# Varying a minibinder against an SKP1-like protein

A lone tryptophan, with a phenylalanine close by on either side, marks the C-terminal end of the binding site on this SKP1-like protein from Asteraceae. Every structure and outcome below comes from computer prediction, and none has been confirmed by experiment.

Target sequence: MSKKMLTFMSKDKQQFTIEEEFAVQSVTIRNMVEEDCASSVIPLPNVHSETLTLVIEYLNKQASVAENDLKKFVDEKQISTLLDLAKAASYLDIKGLMDLACEKLADLIKDMTVEELREIFQIENDFTPEEEQALRAEFPWAFEV

Starting binder: RRRRARRLWRELSPARQEVVRQRARNLFGEDFDFDIDEALDNPDTPAGRLFNYLVEAFLPASQ

Structure prediction before any mutation:
């Protein structure tokens, strides 16, 4: 056989194939291959098929397009999509995709308020009034205008 | 502003740092091993830029 293929299964049970050569950009997948644990369908229970489509598109493009064209991969994607890509890249340990998603996310959020960030990323403010007072007393320089 | 977040992160107690780490895991998955100290020390990297903005969201808002 001329090329070895791997099969992934998404959270919503769709199957995707990719050449092993491109899939090993994922350290997680590379370790499975090296341990001879990638011969059957590889379930990715935390990655929805829409996100996995984009991950596989990235892995294939990295091999065949110029670096500047790779940056276009994340152009005009919504914050929710970029967050999904970052989660998938973290889960699969794909440094190049993680870097692309983080860079674009940073660009998009650089001017947002803390309230906007908490809403978009669903971050609870669970500091009690006592903890807030303690932080302000301990680090007054952090809360100066 | 990024210097404020990095300095505050480093001066947080271990318990407060763990809250920030858990919030990072909530965003990026329980397998997330991101070293926040390294990211904040390297603000020109994509991860460093991103976490300089996100650390403020884990802490009380400025007045």
């Amino acid at each position: 056989m001329s090329k070895k293929m791997l099969t992934f299964m998404s959270k919503d049970k769709q199957q995707f194939t990719i050449e092993e050569e491109f899939a090993v950009q994922s350290v997680t997948i590379r370790n499975m291959v090296e341990e001879d644990c990638a011969s059957s369908v590889i379930p990715l229970p935390n990655v929805h098929s829409e996100t996995l489509t984009l991950v596989i598109e990235y892995l294939n493009k990295q091999a065949s397009v110029a670096e500047n064209d790779l940056k276009k991969f994340v152009d005009e994607k919504q914050i929710s999509t970029l967050l999904d890509l970052a989660k998938a890249a973290s889960y699969l340990d794909i440094k190049g995709l993680m870097d692309l998603a983080c860079e674009k996310l940073a660009d998009l959020i650089k001017d947002m308020t803390v309230e906007e960030l908490r809403e978009i990323f669903q971050i609870e403010n669970d500091f009690t009034p006592e903890e807030e007072q303690a932080l302000r007393a301990e680090f007054p320089w952090a809360f100066e205008v | 502003r990024r210097r404020r977040a990095r300095r505050l992160w480093r001066e947080l107690s271990p318990a407060r740092q763990e809250v920030v780490r858990q919030r990072a895991r909530n965003l990026f998955g329980e397998d997330f091993d991101f070293d926040i100290d390294e990211a904040l020390d390297n603000p020109d990297t994509p991860a460093g830029r991103l976490f300089n903005y996100l650390v403020e969201a884990f802490l009380p808002a400025s007045q």

The binder has 63 residues, so any higher number belongs to the target. Each mutant is built on the best design so far and compared with it, and only improvements are carried forward.

## L8V+P46H

Is L8V+P46H predicted to out-bind the starting design? No, it falls short. In binder helix 1, L8 rests against target F139 and A142, whereas the shorter valine meets W141. In helix 4, histidine keeps proline's contacts with D99 and E103 but loses C102. Either change in fit could be responsible.

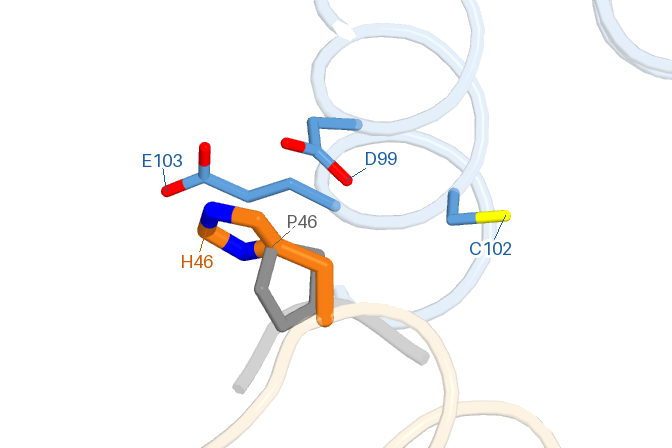
P46H beside target D99, C102 and E103, with the old side chain gray, the new one orange and target residues blue. Here and below, any dashes link polar atoms that lie close in one sampled model; the discussion ignores those that don't recur across predictions.

## F32T+A57D

Does F32T+A57D make a better or a worse binder? A far worse one is predicted, with no reliable placement on the target. Loop residue F32 only grazes S90 and M98, while A57 in helix 4 sits against L117 and hydrogen-bonds to R118 through its backbone. Pressing a charge against leucine is plausibly costly, though neither mutation is tested alone.

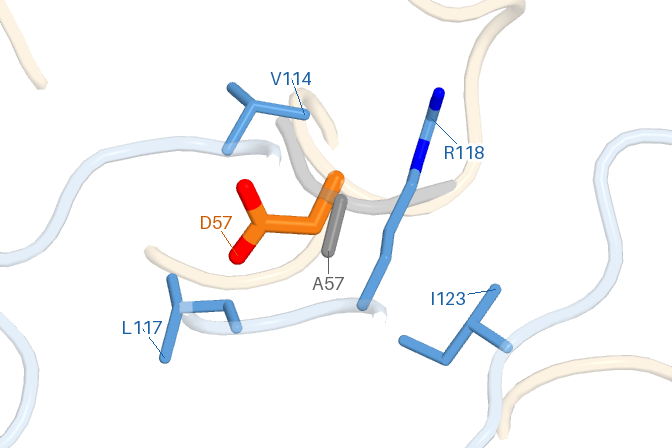
A57D with target V114, L117, R118 and I123.

## L27W+D31V

Is it true that L27W+D31V would impair recognition of the target? No, predicted recognition stays steady. Tryptophan in helix 2 leans on F121 as leucine does, and loop position 31 trades a faint contact with Y91 for packing against K87. There appears to be room for a larger ring, without a net benefit from the pair.

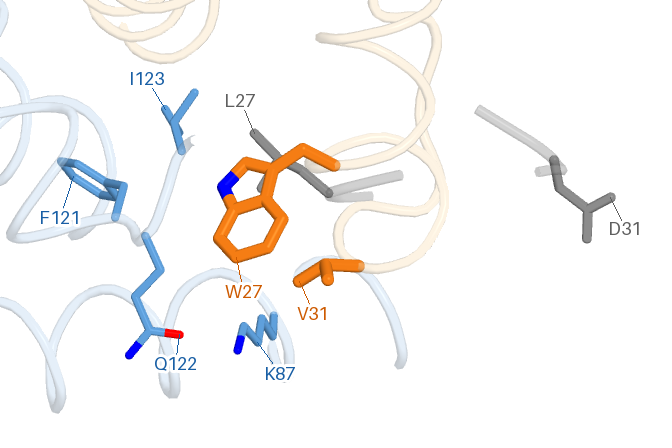
L27W+D31V near target K87, F121 and I123, with the old binder laid onto the new pose.

## L50G+Y53R

Can L50G+Y53R out-bind the best design so far? No, the prediction is a tie. Glycine gives up most of L50's packing between helix 4 and target C102, L105, A106 and I109. Arginine loses tyrosine's contacts with A106 and K110 but keeps I109, reaches L117 and hydrogen-bonds to the M112 backbone. These gains may offset the missing leucine.

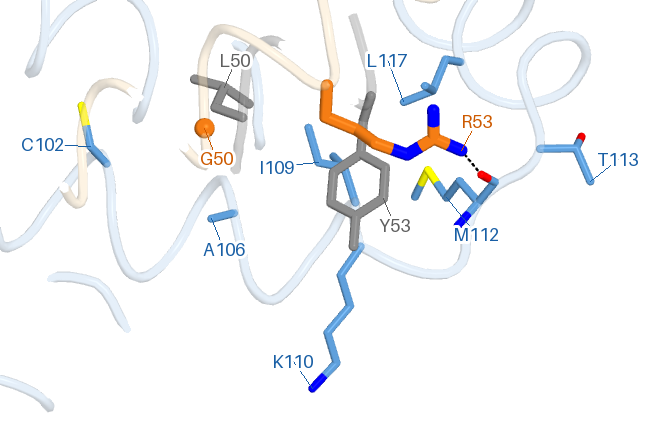
L50G+Y53R among target C102, A106, I109, M112 and L117.

## R23N+F58D

Is the binder better or worse with R23N+F58D? Much worse in the prediction, which finds no convincing complex. R23 in helix 2 lies along I123 and E124, bonds to the E124 backbone and forms a salt bridge with D126. F58 in helix 4 also covers I123. Asparagine lacks arginine's reach and charge, and aspartate suits isoleucine poorly, so both may contribute.

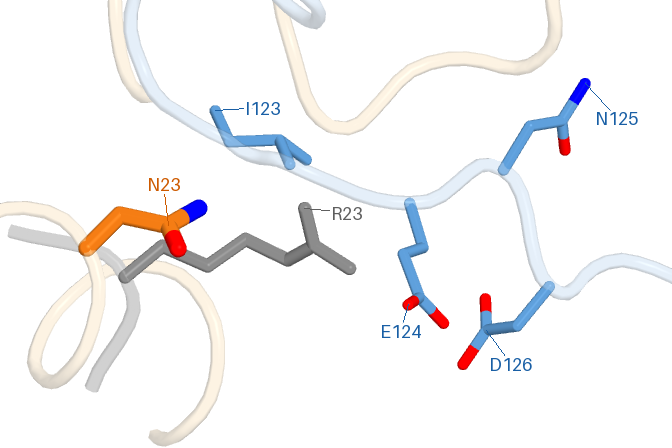
R23N beside target I123, E124, N125 and D126.

## L50Y+Y53W

Would L50Y+Y53W impair recognition? Yes, predicted recognition suffers severely, and the binder's position becomes uncertain. L50 and Y53 share the target surface around A106 and I109. Enlarging both at once may crowd it and keep helix 4 from seating.

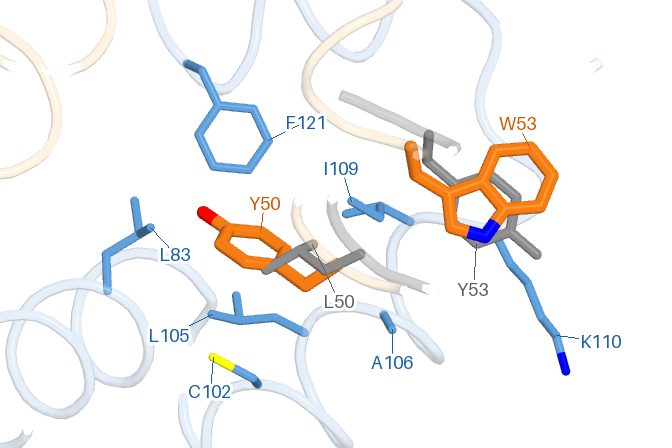
L50Y+Y53W facing target C102, L105, A106, I109 and K110.

## R23L+Y53K

Is R23L+Y53K expected to out-bind the best design so far? No, it falls far short, with no dependable pose. Leucine cannot replace the salt bridge to D126, and lysine removes the ring lying on A106, I109 and K110. Since a positive residue at 53 is tolerated alongside L50G, suspicion leans toward R23L, without proof.

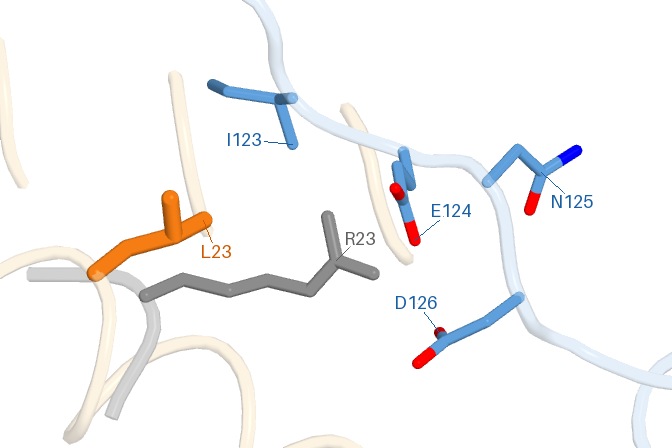
R23L near target I123, E124 and D126, with the mutant laid onto the earlier design's pose.

## R16K+L59R

Does R16K+L59R give a better or a worse binder? Neither; predicted binding stays comparable. In helix 2, lysine loses R16's contact with L135 and salt bridge to E138. Loop position 59 stops packing against F127 but keeps its backbone bond to R118. The binder shifts, and new backbone bonds to N125 and D126 may compensate.

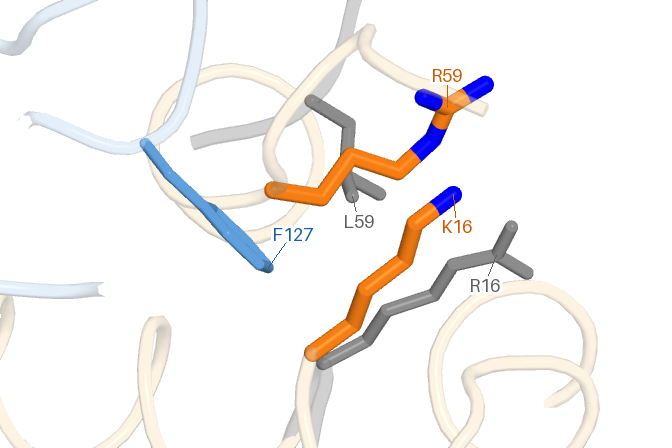
R16K+L59R around target F127, with the old binder laid onto the new pose.

## F28T+R49F

Is it true that F28T+R49F would weaken recognition? True, according to the prediction. Threonine in helix 2 loses F28's hydrophobic contacts with L83 and A86 and merely brushes K87. In helix 4, phenylalanine retains A106 but forfeits R49's salt bridge to D107. Either loss could matter.

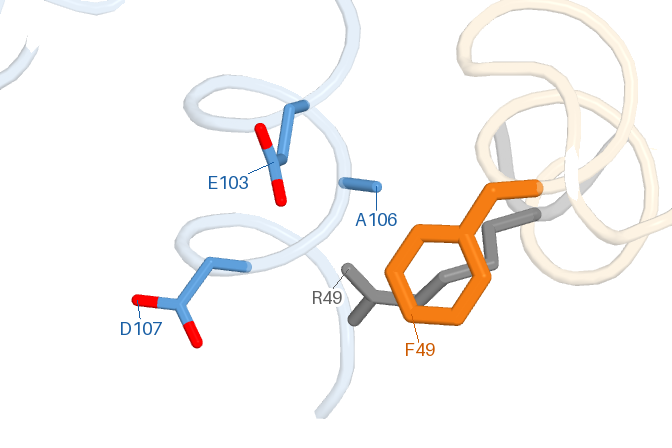
R49F beside target E103, A106 and D107.

## R7S+L54Q

Can R7S+L54Q out-bind the best design so far? No, it is predicted to fall far short and cannot be placed with confidence. Serine removes the long helix 1 side chain resting on W141. Glutamine puts a polar amide where L54 in helix 4 meets I109 and F121, probably a poor match for those hydrophobic partners.

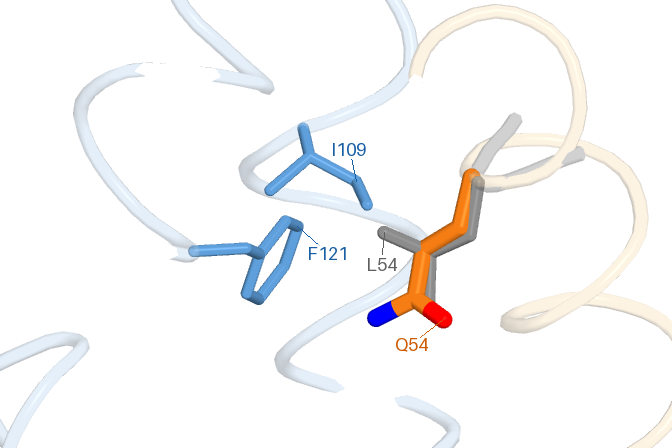
L54Q with target I109 and F121.

## F58L+S62R

Does F58L+S62R make the binder better or worse? Better, by prediction, and both mutations carry forward. Leucine preserves the I123 contact, so an aromatic ring seems unnecessary there. Near the binder's C terminus, S62 skims A142 and F143, while arginine finds no lasting partner. Binder F32 settles against M98, but the contacts do not clearly explain the gain.

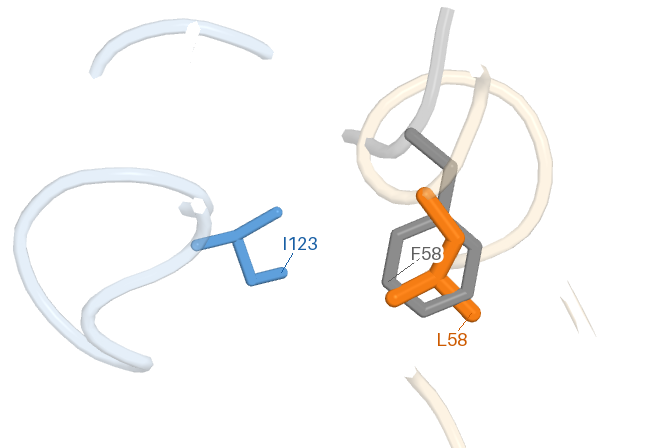
F58L beside target I123.

## D31L+R49P

Would D31L+R49P harm recognition? Yes, the predicted harm is large. Position 31 moves from Y91 to K87, and proline loses R49's salt bridge to D107. Lacking a backbone amide hydrogen, proline may also distort helix 4 here. The pose shifts, and binder F28 leaves L83 and A86.

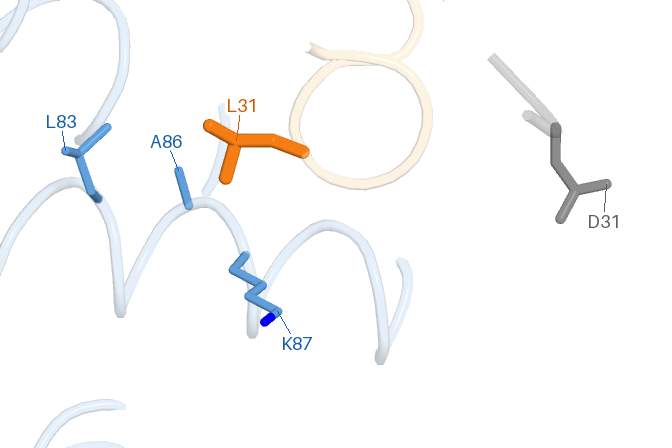
D31L near target L83, A86 and K87, with the old binder laid onto the new pose.

## R1N+E56W

Is R1N+E56W predicted to out-bind the best design so far? Yes, and both mutations are kept. Neither residue at position 1 holds a steady target contact. In helix 4, E56 lies against V114 and F143, while tryptophan rests on A142. Removing a charge from these nonpolar surroundings may help, although that effect is not isolated.

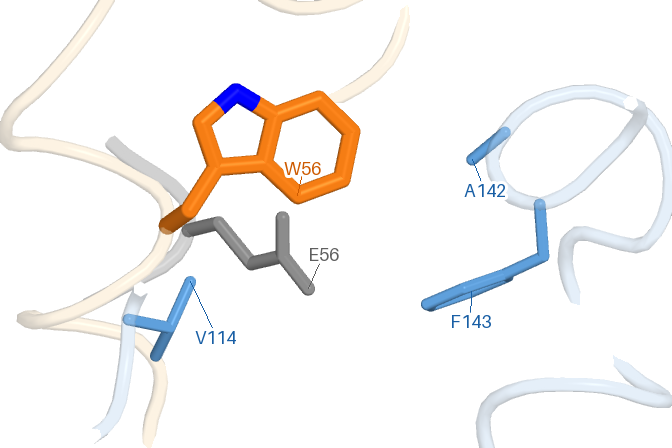
E56W among target V114, A142 and F143.

## L12H+L59D

Is the binder better or worse with L12H+L59D? Far worse, as modelled, with no trustworthy pose. Both leucines sit in loops, L12 against F139 and L59 loosely near D126, F127 and L135. Histidine may spoil the first contact, and aspartate, unlike the arginine tolerated earlier at 59, could repel D126.

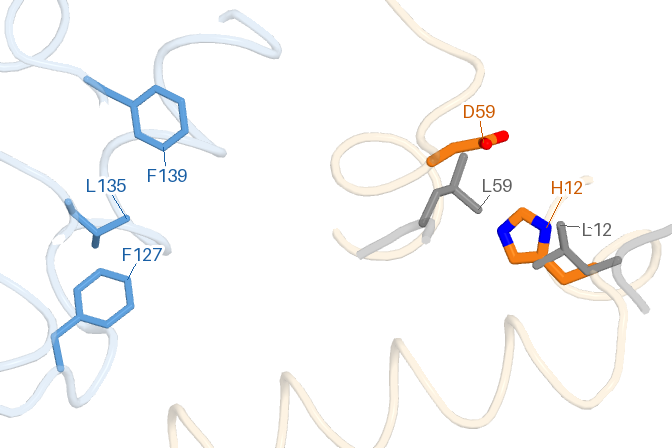
L12H+L59D with target F127, L135 and F139.

## R16W+Y53I

Is it true that R16W+Y53I would impair recognition? True, predicted recognition declines. Tryptophan exchanges the E138 salt bridge for packing against F127, E131 and L135. Isoleucine touches the same residues as tyrosine, while binder A61 loses its hold on D126. The added packing does not secure an improvement, and no single cause stands out.

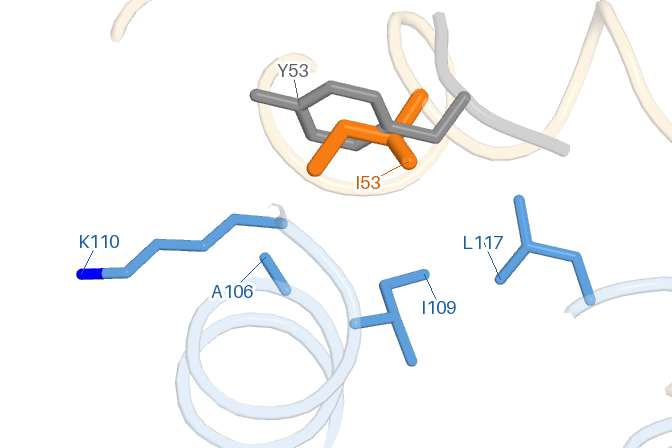
Y53I beside target A106, I109, K110 and L117.

## E11L+A61E

Can E11L+A61E out-bind the best design so far? No, its computed binding is far poorer. Position 11 in helix 1 switches from W141 to F139. In the binder's tail, A61 nestles against D126, F127 and E131, with a backbone bond to D126, whereas glutamate only grazes R118. Repulsion from that acidic patch is a plausible reason.

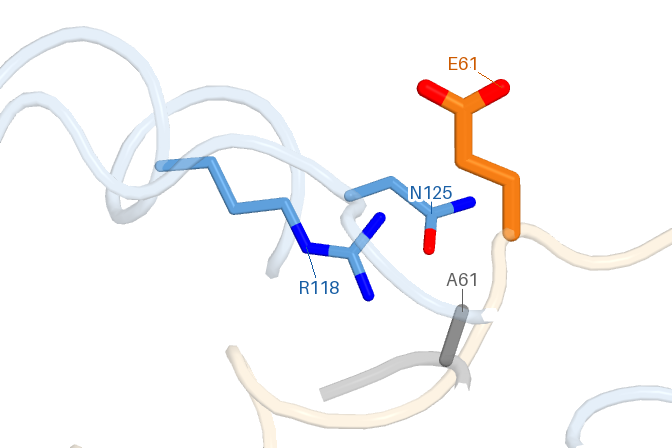
A61E near target R118 and N125, with the old binder laid onto the new pose.

## A47R+W56P

Does A47R+W56P yield a better or a worse binder? A better one is predicted, and both mutations carry forward. A47 in helix 4 hardly reaches C102, but arginine forms a salt bridge with D99. Proline keeps tryptophan's A142 contact and adds F143. Binder R3 and R4 gain bonds to the target backbone. Together these may outweigh losses that include R16's bridge to E138.

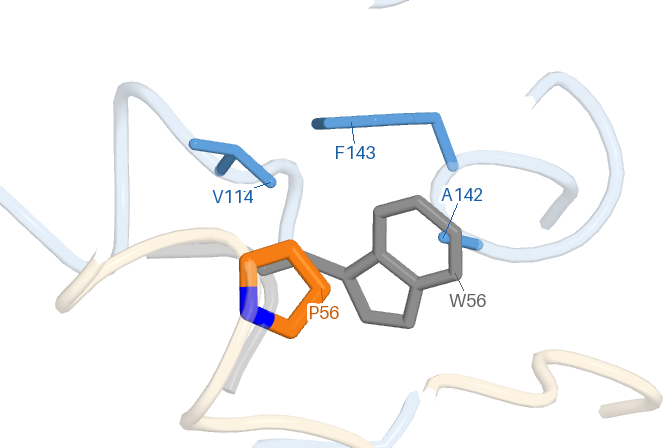
W56P among target V114, A142 and F143.

## R16W+L54R

Would R16W+L54R impair recognition? Yes, drastically in the prediction, which leaves the pose unresolved. R16 now only skims F127, while L54 still lies against I109 and F121. Burying a charge there is probably costly, in keeping with the mutant containing L54Q, though R16W may contribute.

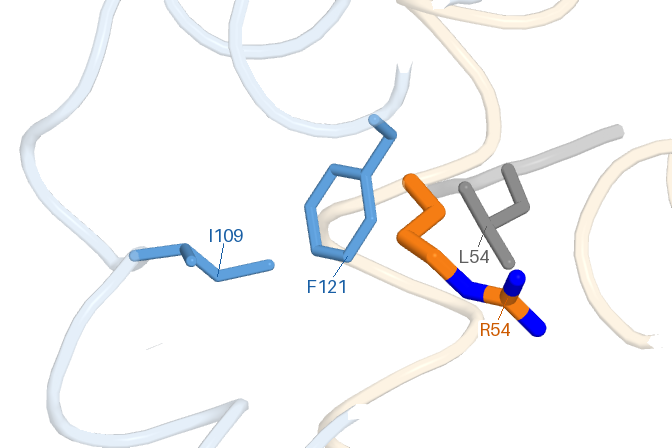
L54R with target I109 and F121.

## R16I+R49Y

Is R16I+R49Y expected to out-bind the best design so far? No, it ties. Isoleucine loses only a faint contact with F127. Tyrosine gives up salt bridges to E103 and D107 but packs against both, keeps A106 and hydrogen-bonds to D107, apparently a fair exchange.

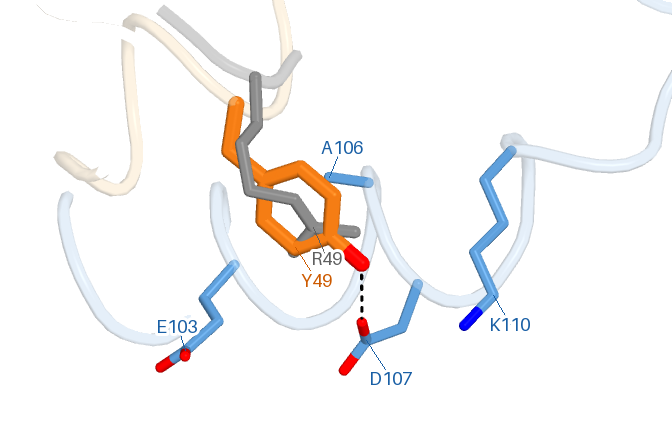
R49Y beside target E103, A106, D107 and K110.

## R1N+A47R+E56P+F58L+S62R

The best design overall carries these five mutations and is predicted to bind far better than the start.

Final binder: NRRRARRLWRELSPARQEVVRQRARNLFGEDFDFDIDEALDNPDTPRGRLFNYLVPALLPARQ

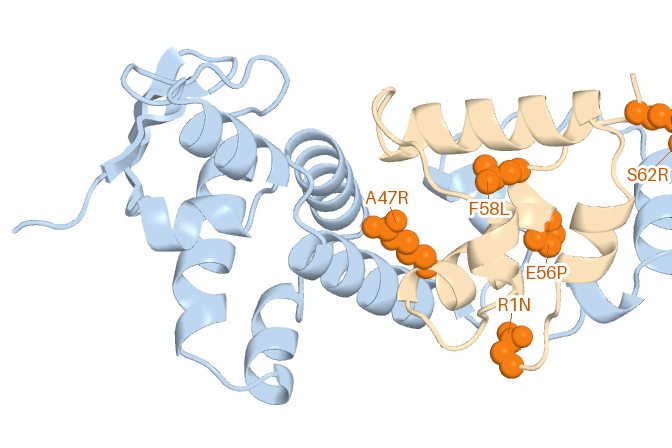
The whole final complex, with the target pale blue, the binder pale orange and side chains that differ from the start as orange spheres.

## What this target wants from a binder

The predictions favor a hydrophobic face on binder helix 4, with L54 against I109 and F121, a small A57 against L117, and leucine at 58 against I123. L50 and Y53 extend this face, although glycine and arginine together are tolerated. A nonpolar residue at 56, proline in the best design, suits A142 and F143. Outside this helix, the favored designs keep L8 on F139 and F28 on L83 and A86.

Around that face, the predictions favor arginines that meet target acids: R23 with E124 and D126, R47 with D99, and R49 with E103 and D107, where tyrosine also serves. Position 16 accepts lysine or isoleucine.

Because mutations come in pairs, individual preferences remain inferences. The predictions argue against polar or charged residues at 54, acids at 57, 58, 59 or 61, replacing R23, proline at 49, and enlarging 50 and 53 together.